The target was the putative HTH-type transcriptional regulator YurK from Actinomycetes, possibly a single domain of it.

Target sequence: MGDALEGPEPLHKQIAGIMRRRIQDGTYRPNQRVPSESELCDEFDVSRRTVRAAYAILAEEELIVTSPGRGTFVRVPPE

Starting nanobody, numbered sequentially along the chain: QVQLQESGGGLVQAGGSLRLSCAASGTDFSSNVFGWYRQAPGKQREWVAGISRSGRAYYADFVKGRFTISRDNAKNTVFLQMNSLKPEDTAVYYCNRILENPYEEESPWGKGTQVTVSS

Folding the sequences together gives this model.
């Protein structure tokens, strides 16, 4: 439920959960750009490798998509 | 290889206090997130508290404001101040790194430090 790190799980998994909830509750809308690696590193006090791993989880779950040279965006849900 | 040495445990009466220390070596201390864990006989090891690289602390619900985690990067040491101790806090206490990402491997556990709280 929280929007912050709060448990024993590896931090990349916790960050993925937080970001998933933000997508699901509309904090980031379909086709909206999600925060950069640098912005999330600052928010969570973690390494870029950690943020990259969190985003890999979200991409595998088809919640985000990367457009090379343009950034990473919330995926439009299938109809 | 990360090495962790816990100390500061002992026997105290309920309501008492103890301060645990964890000396860490074999890693760049300031680059790691650390946590305290405990294991009572016959139970699984459970997480107690964590502290980020910048010193942000977070706690398991059962702590309820009784414990404070801190770190001293100059001494490569993590601390756990335990106040208002209860018999239910009786356990061996361990510190360890909290994994940040899938590229990190688990660090070996230290021997722990016994905390015994009598009623």

All structures and binding outcomes described here were computational predictions, and none was measured experimentally.

The first step introduced Y103F into CDR3 of the starting design, which served as the initial reference. That design had no reliable placement on the target, so no contacts could be assigned to Tyr103. The variant ranked worse and was dropped. Its placement was also uncertain, leaving the effect of removing the hydroxyl unexplained.

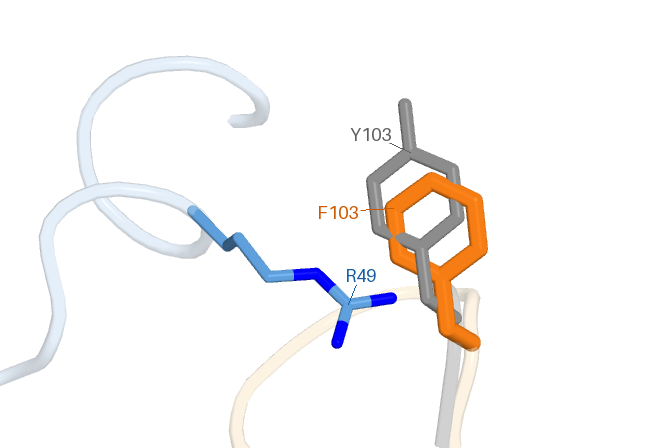
Y103F near target Arg49, with the old side chain in gray, the new one in orange and target residues in blue. Throughout, dashed lines are the polar contacts of just the one model drawn; the discussion ignores those that don't recur across predictions.

L99N replaced a hydrophobic CDR3 leucine, likewise without known partners, with a polar amide. The edit was predicted to impair binding and was not kept. Asn99 could not be placed with confidence either, so no lost interaction could be identified.

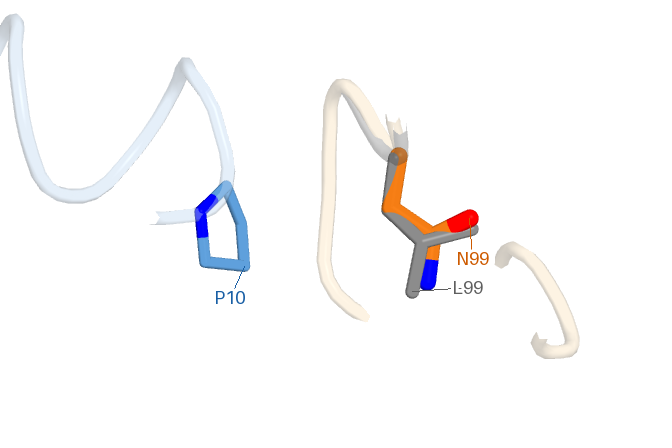
L99N beside target Pro10.

R53S/N101K removed a positive charge from CDR2 and added one to CDR3, at positions whose contacts were undefined. This pair ranked worse than the starting design. The complex remained ill-defined, and the contributions of the two edits could not be separated.

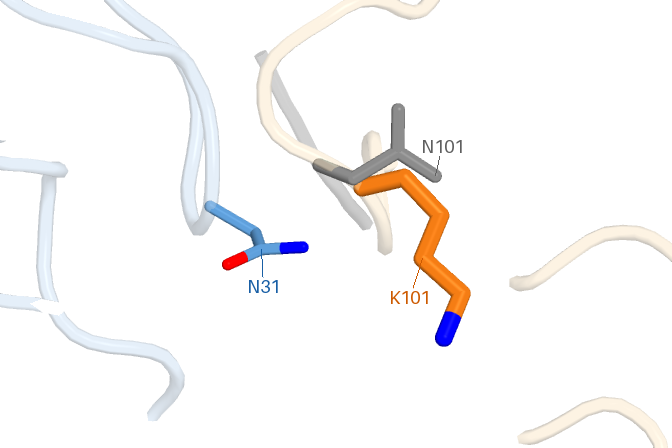
N101K near target Asn31, with the old binder superimposed on the new pose.

E105K reversed the charge of CDR3 Glu105, which had no assignable contacts. The modelled interface improved, and the variant became the reference. The nanobody now adopted a defined pose, although Lys105 made no consistent contact with the target. The benefit was probably indirect: interrupting the binder's Glu104–Glu106 run may have altered the loop's shape or eased repulsion from acidic target residues such as Glu6, Glu43 and Asp45.

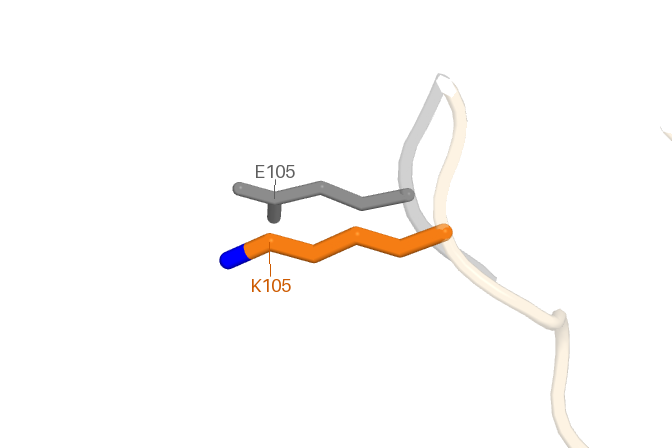
E105K, with no target residue close enough to be drawn.

Y103S removed an aromatic ring that lay against target Arg49. The ranking was essentially unchanged, and the reference kept Tyr103. Ser103 hydrogen-bonded to Arg49, while binder Glu100 lost its hydrogen bond to the backbone of target Ser47. These changes may have offset each other, and the ring itself appeared dispensable.

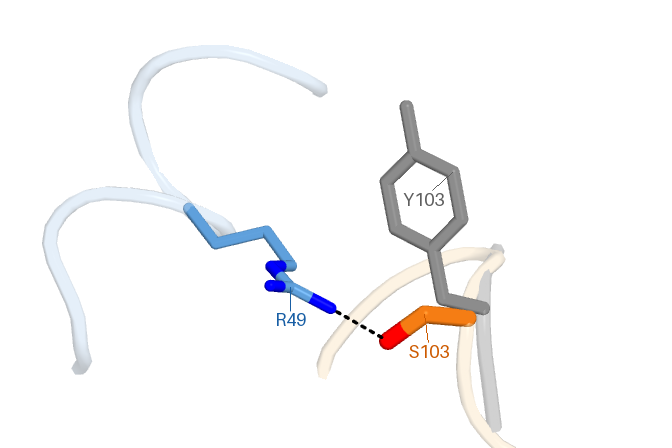
Y103S next to target Arg49.

L99W/P102H altered two CDR3 residues. Leu99 had rested on target Pro10 and formed a main-chain hydrogen bond with Leu11, while Pro102 had packed against target His12 and Ala53. The modelled interaction became much weaker, and the pair was rejected. No dependable pose remained. Larger side chains may have crowded the site, or losing proline may have loosened the loop, but neither edit was tested alone.

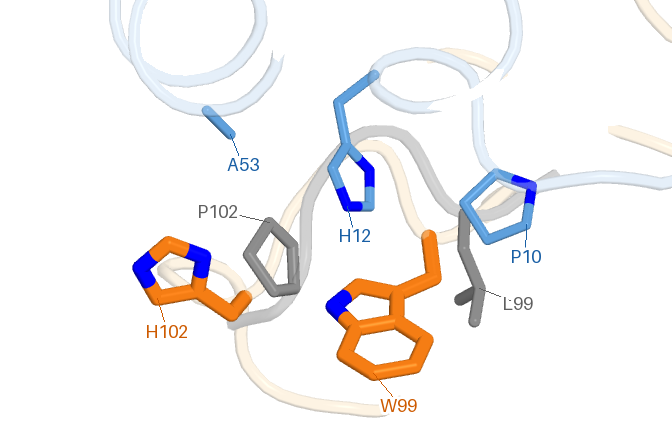
L99W/P102H with target Pro10, His12 and Ala53.

In S54R/E106G, the CDR2 serine had hydrogen-bonded to target Asp45 through both its backbone and side chain, whereas CDR3 Glu106 had no persistent partner. The combination was predicted to diminish binding and was set aside. The variant could not be positioned reliably. Arginine would ordinarily suit a neighboring aspartate, so added flexibility from Gly106 was one possible cause, though contacts could not settle this.

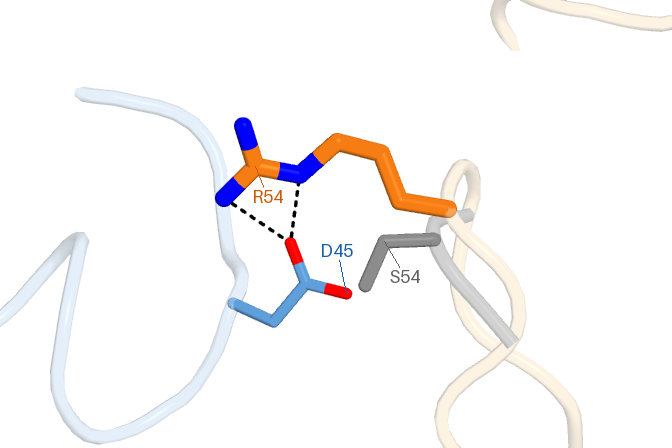
S54R facing target Asp45.

N101T changed a CDR3 asparagine that touched target Arg49 and Thr50 and hydrogen-bonded to the latter. The modelled interface deteriorated, so Asn101 stayed. The pose became uncertain. Although also polar, threonine is shorter and β-branched, and it may have been unable to reproduce the amide's geometry against this helix.

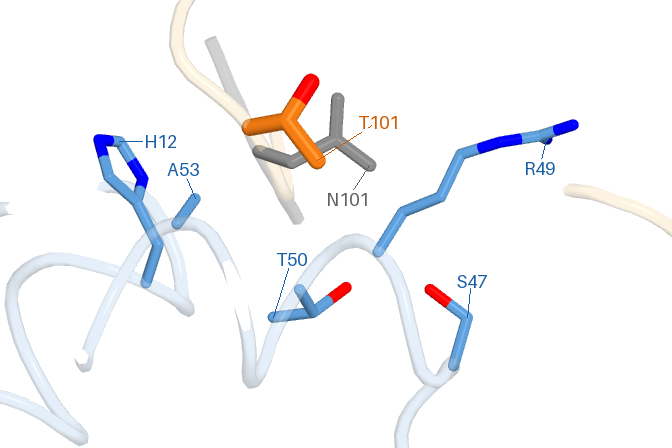
N101T among target His12, Ser47, Arg49, Thr50 and Ala53.

S52Q/S54R replaced two CDR2 serines that both hydrogen-bonded to target Asp45, with Ser52 also packing against it. The design ranked far better and became the reference. Gln52 reached the backbone of target Phe44 and Asp45, and Arg54 lay against Asp45 and formed a salt bridge with it. Elsewhere, binder Tyr58 gained contact with target Glu6, while Ile98 lost its packing on Leu11. Binder Glu100 gained packing on target Val46 and a hydrogen bond to Ser47 but lost a backbone hydrogen bond to His12. The longer side chains probably let CDR2 engage both the main chain and the charge of this acidic loop. Since Arg54 had also appeared in a poorer variant, its value seemed to depend on the accompanying edit.

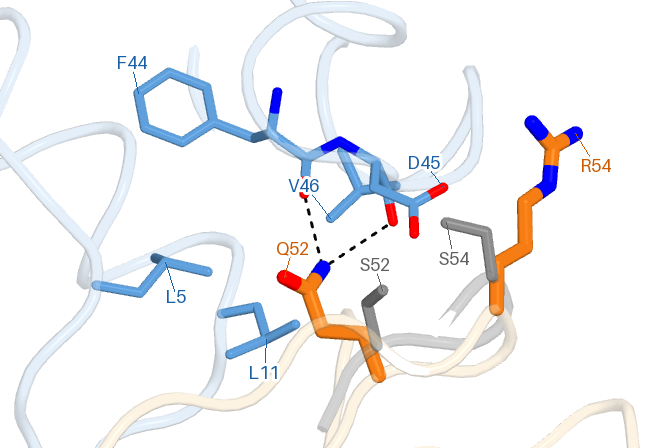
S52Q/S54R with target Leu5, Leu11, Phe44, Asp45 and Val46.

R56L/Y103L placed leucines where CDR2 Arg56 had hydrogen-bonded to the backbone of target Glu43 and Tyr103 had leaned on target Arg49. The edits were predicted to impair binding severely and were discarded. The model no longer settled on a pose. Leucine side chains cannot hydrogen-bond, which plausibly mattered at these polar sites, although the loss could not be apportioned.

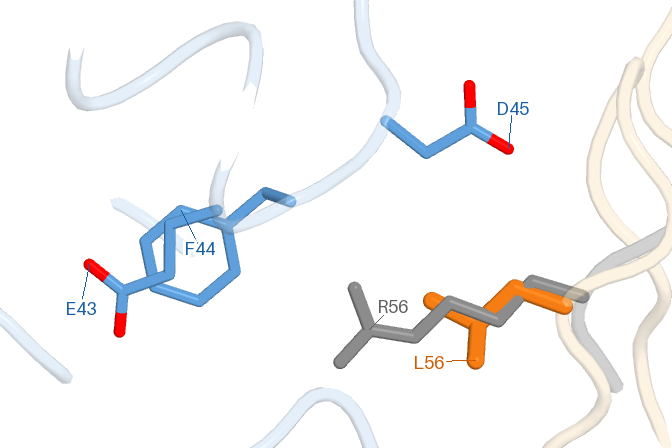
R56L near target Glu43, Phe44 and Asp45.

P102A/Y103F targeted the proline seated on target His12 and Ala53 and the tyrosine adjoining Arg49. The result ranked far worse, and the reference stood. Again there was no trustworthy pose. Alanine may have relaxed a turn held by proline, but Y103F had been unfavorable alone in the starting design and could also have contributed.

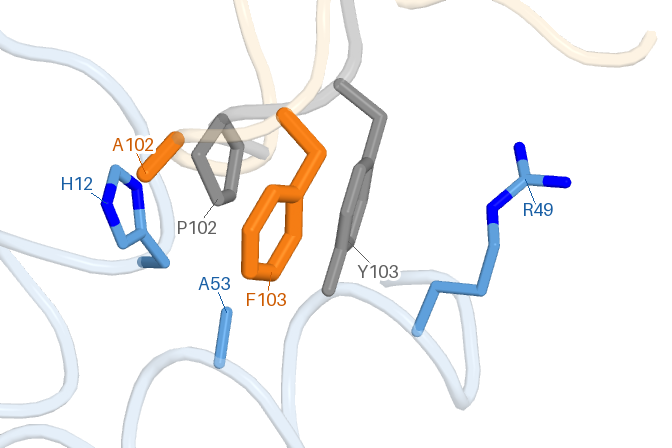
P102A/Y103F with target His12, Arg49 and Ala53.

R56Y/Y58R swapped two CDR2 residues, the arginine bonded to the target Glu43 backbone and the tyrosine covering target Leu5 and Glu6. The modelled interface deteriorated sharply, and the swap was not retained. Tyr56 packed on target Asp45, Arg58 touched Ala4, Leu5 and Glu6, and binder Arg54 added a backbone hydrogen bond to Asp45. These contacts apparently did not compensate for losing the Glu43 bond or the aromatic surface at position 58.

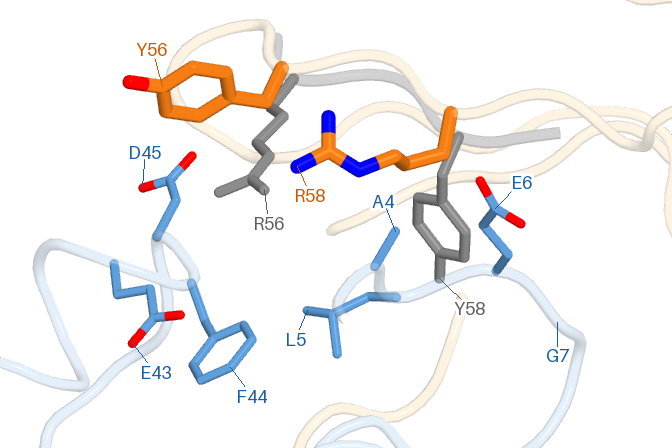
R56Y/Y58R with target Ala4 to Gly7 and Glu43 to Asp45.

V33F/I98W enlarged two hydrophobic residues. CDR1 Val33 had contacted target Leu11, and CDR3 Ile98 had only grazed target Pro8, Glu9 and Leu11. The pair was predicted to boost binding greatly and was adopted as the reference. Phe33 spanned target Leu11 and Val46, while Trp98 packed on Leu5 and Leu11 and hydrogen-bonded to the Gly7 backbone. The rings probably filled space around Leu11 that the smaller residues had left open. This evidently outweighed losses in CDR2: the Gln52 bond to the Asp45 backbone, and the packing of Arg54 on Asp45 and of Tyr58 on Glu6.

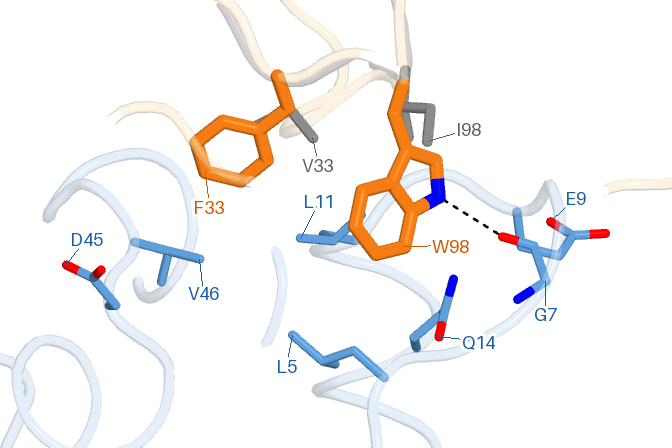
V33F/I98W with target Leu5, Gly7, Glu9, Leu11, Gln14, Asp45 and Val46.

F33I exchanged the ring bridging target Leu11 and Val46 for a branched aliphatic side chain. The modelled interaction weakened greatly, and Phe33 was retained. Ile33 reached only Leu11. Binder Trp98 lost its bond to target Gly7 while gaining contact with Glu6, and Gln52 picked up packing and a backbone hydrogen bond at target Asp45. Hydrophobicity alone thus seemed insufficient at position 33, where phenylalanine probably both reached Val46 and helped position Trp98.

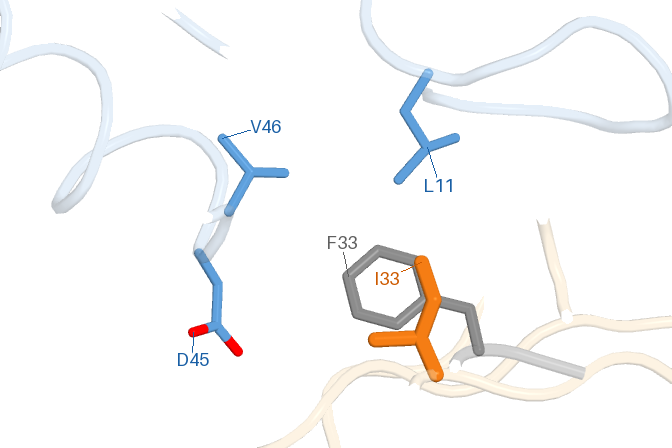
F33I with target Leu11, Asp45 and Val46.

E100L replaced a well-connected CDR3 residue. Glu100 had shared a main-chain hydrogen bond with target His12, packed on Val46 and Thr50, and hydrogen-bonded to the Ser47 backbone and the Ser47 and Thr50 side chains. The variant ranked far worse and was rejected. It had no credible pose. The carboxylate probably anchored the loop by accepting hydrogen bonds at the start of the target helix, which leucine could not do.

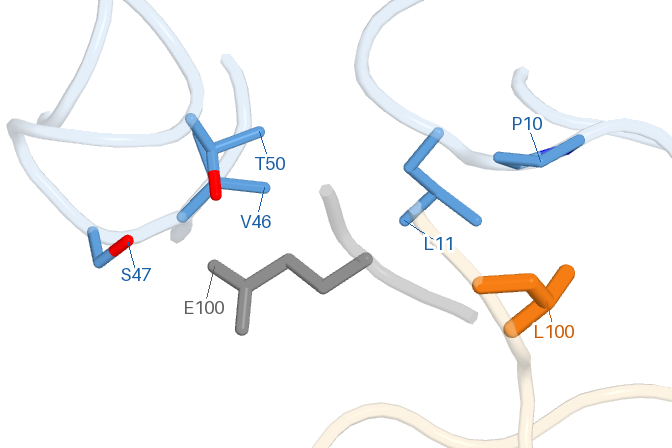
E100L with target Pro10, Leu11, Val46, Ser47 and Thr50, the variant superimposed on the earlier design's pose.

Q52S restored the original serine in place of the glutamine bonded to the target Phe44 backbone. This reversion was predicted to diminish binding substantially and was not kept. Ser52 instead packed on and hydrogen-bonded to target Asp45. Binder Arg53 and Arg54 also gained contacts with Asp45, and Glu100 with Leu11. The decline despite these additions suggested that glutamine's reach to Phe44 mattered more than further contact with Asp45.

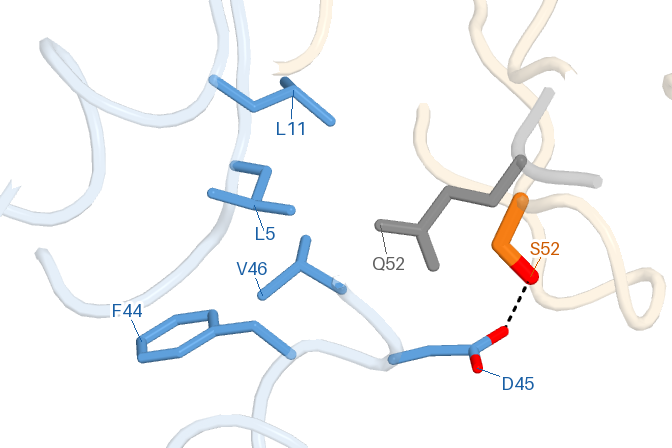
Q52S with target Leu5, Leu11, Phe44, Asp45 and Val46.

The best design carried V33F/S52Q/S54R/I98W/E105K. It ranked far better than the start and had a confidently predicted interface.

Final sequence: QVQLQESGGGLVQAGGSLRLSCAASGTDFSSNFFGWYRQAPGKQREWVAGIQRRGRAYYADFVKGRFTISRDNAKNTVFLQMNSLKPEDTAVYYCNRWLENPYEKESPWGKGTQVTVSS

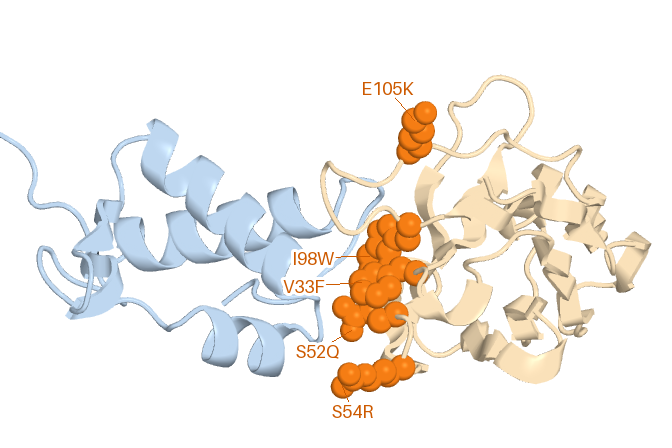
The final complex, with the target in pale blue, the binder in pale orange and side chains differing from the start as orange spheres.

Overall, the predictions favored large aromatics, Phe33 and Trp98, over the target's Leu5, Leu11 and Val46, with binder Tyr37, Trp47 and Tyr58 also covering its N-terminal loop. Target Glu43–Asp45 was best met by long hydrogen-bond donors: Gln52 and Arg56 for the backbone, and Arg54 for the Asp45 charge. In CDR3, they favored Leu99 against target Pro10, the Glu100 carboxylate at Ser47 and Thr50, the Asn101 amide at Thr50, and Pro102 against His12 and Ala53. Position 103 accepted tyrosine or serine beside target Arg49, and lysine was preferred to glutamate at 105 despite making no steady contact. Binder Asp61 remained near the like-charged target Glu6, an untested possible liability.

The predictions argued against isoleucine at 33, serine at 52, leucine at 100 and threonine at 101. Variants that replaced Leu99, Pro102 or Arg56, or put a purely hydrophobic residue at 103, also ranked worse, though most of that evidence came from paired edits.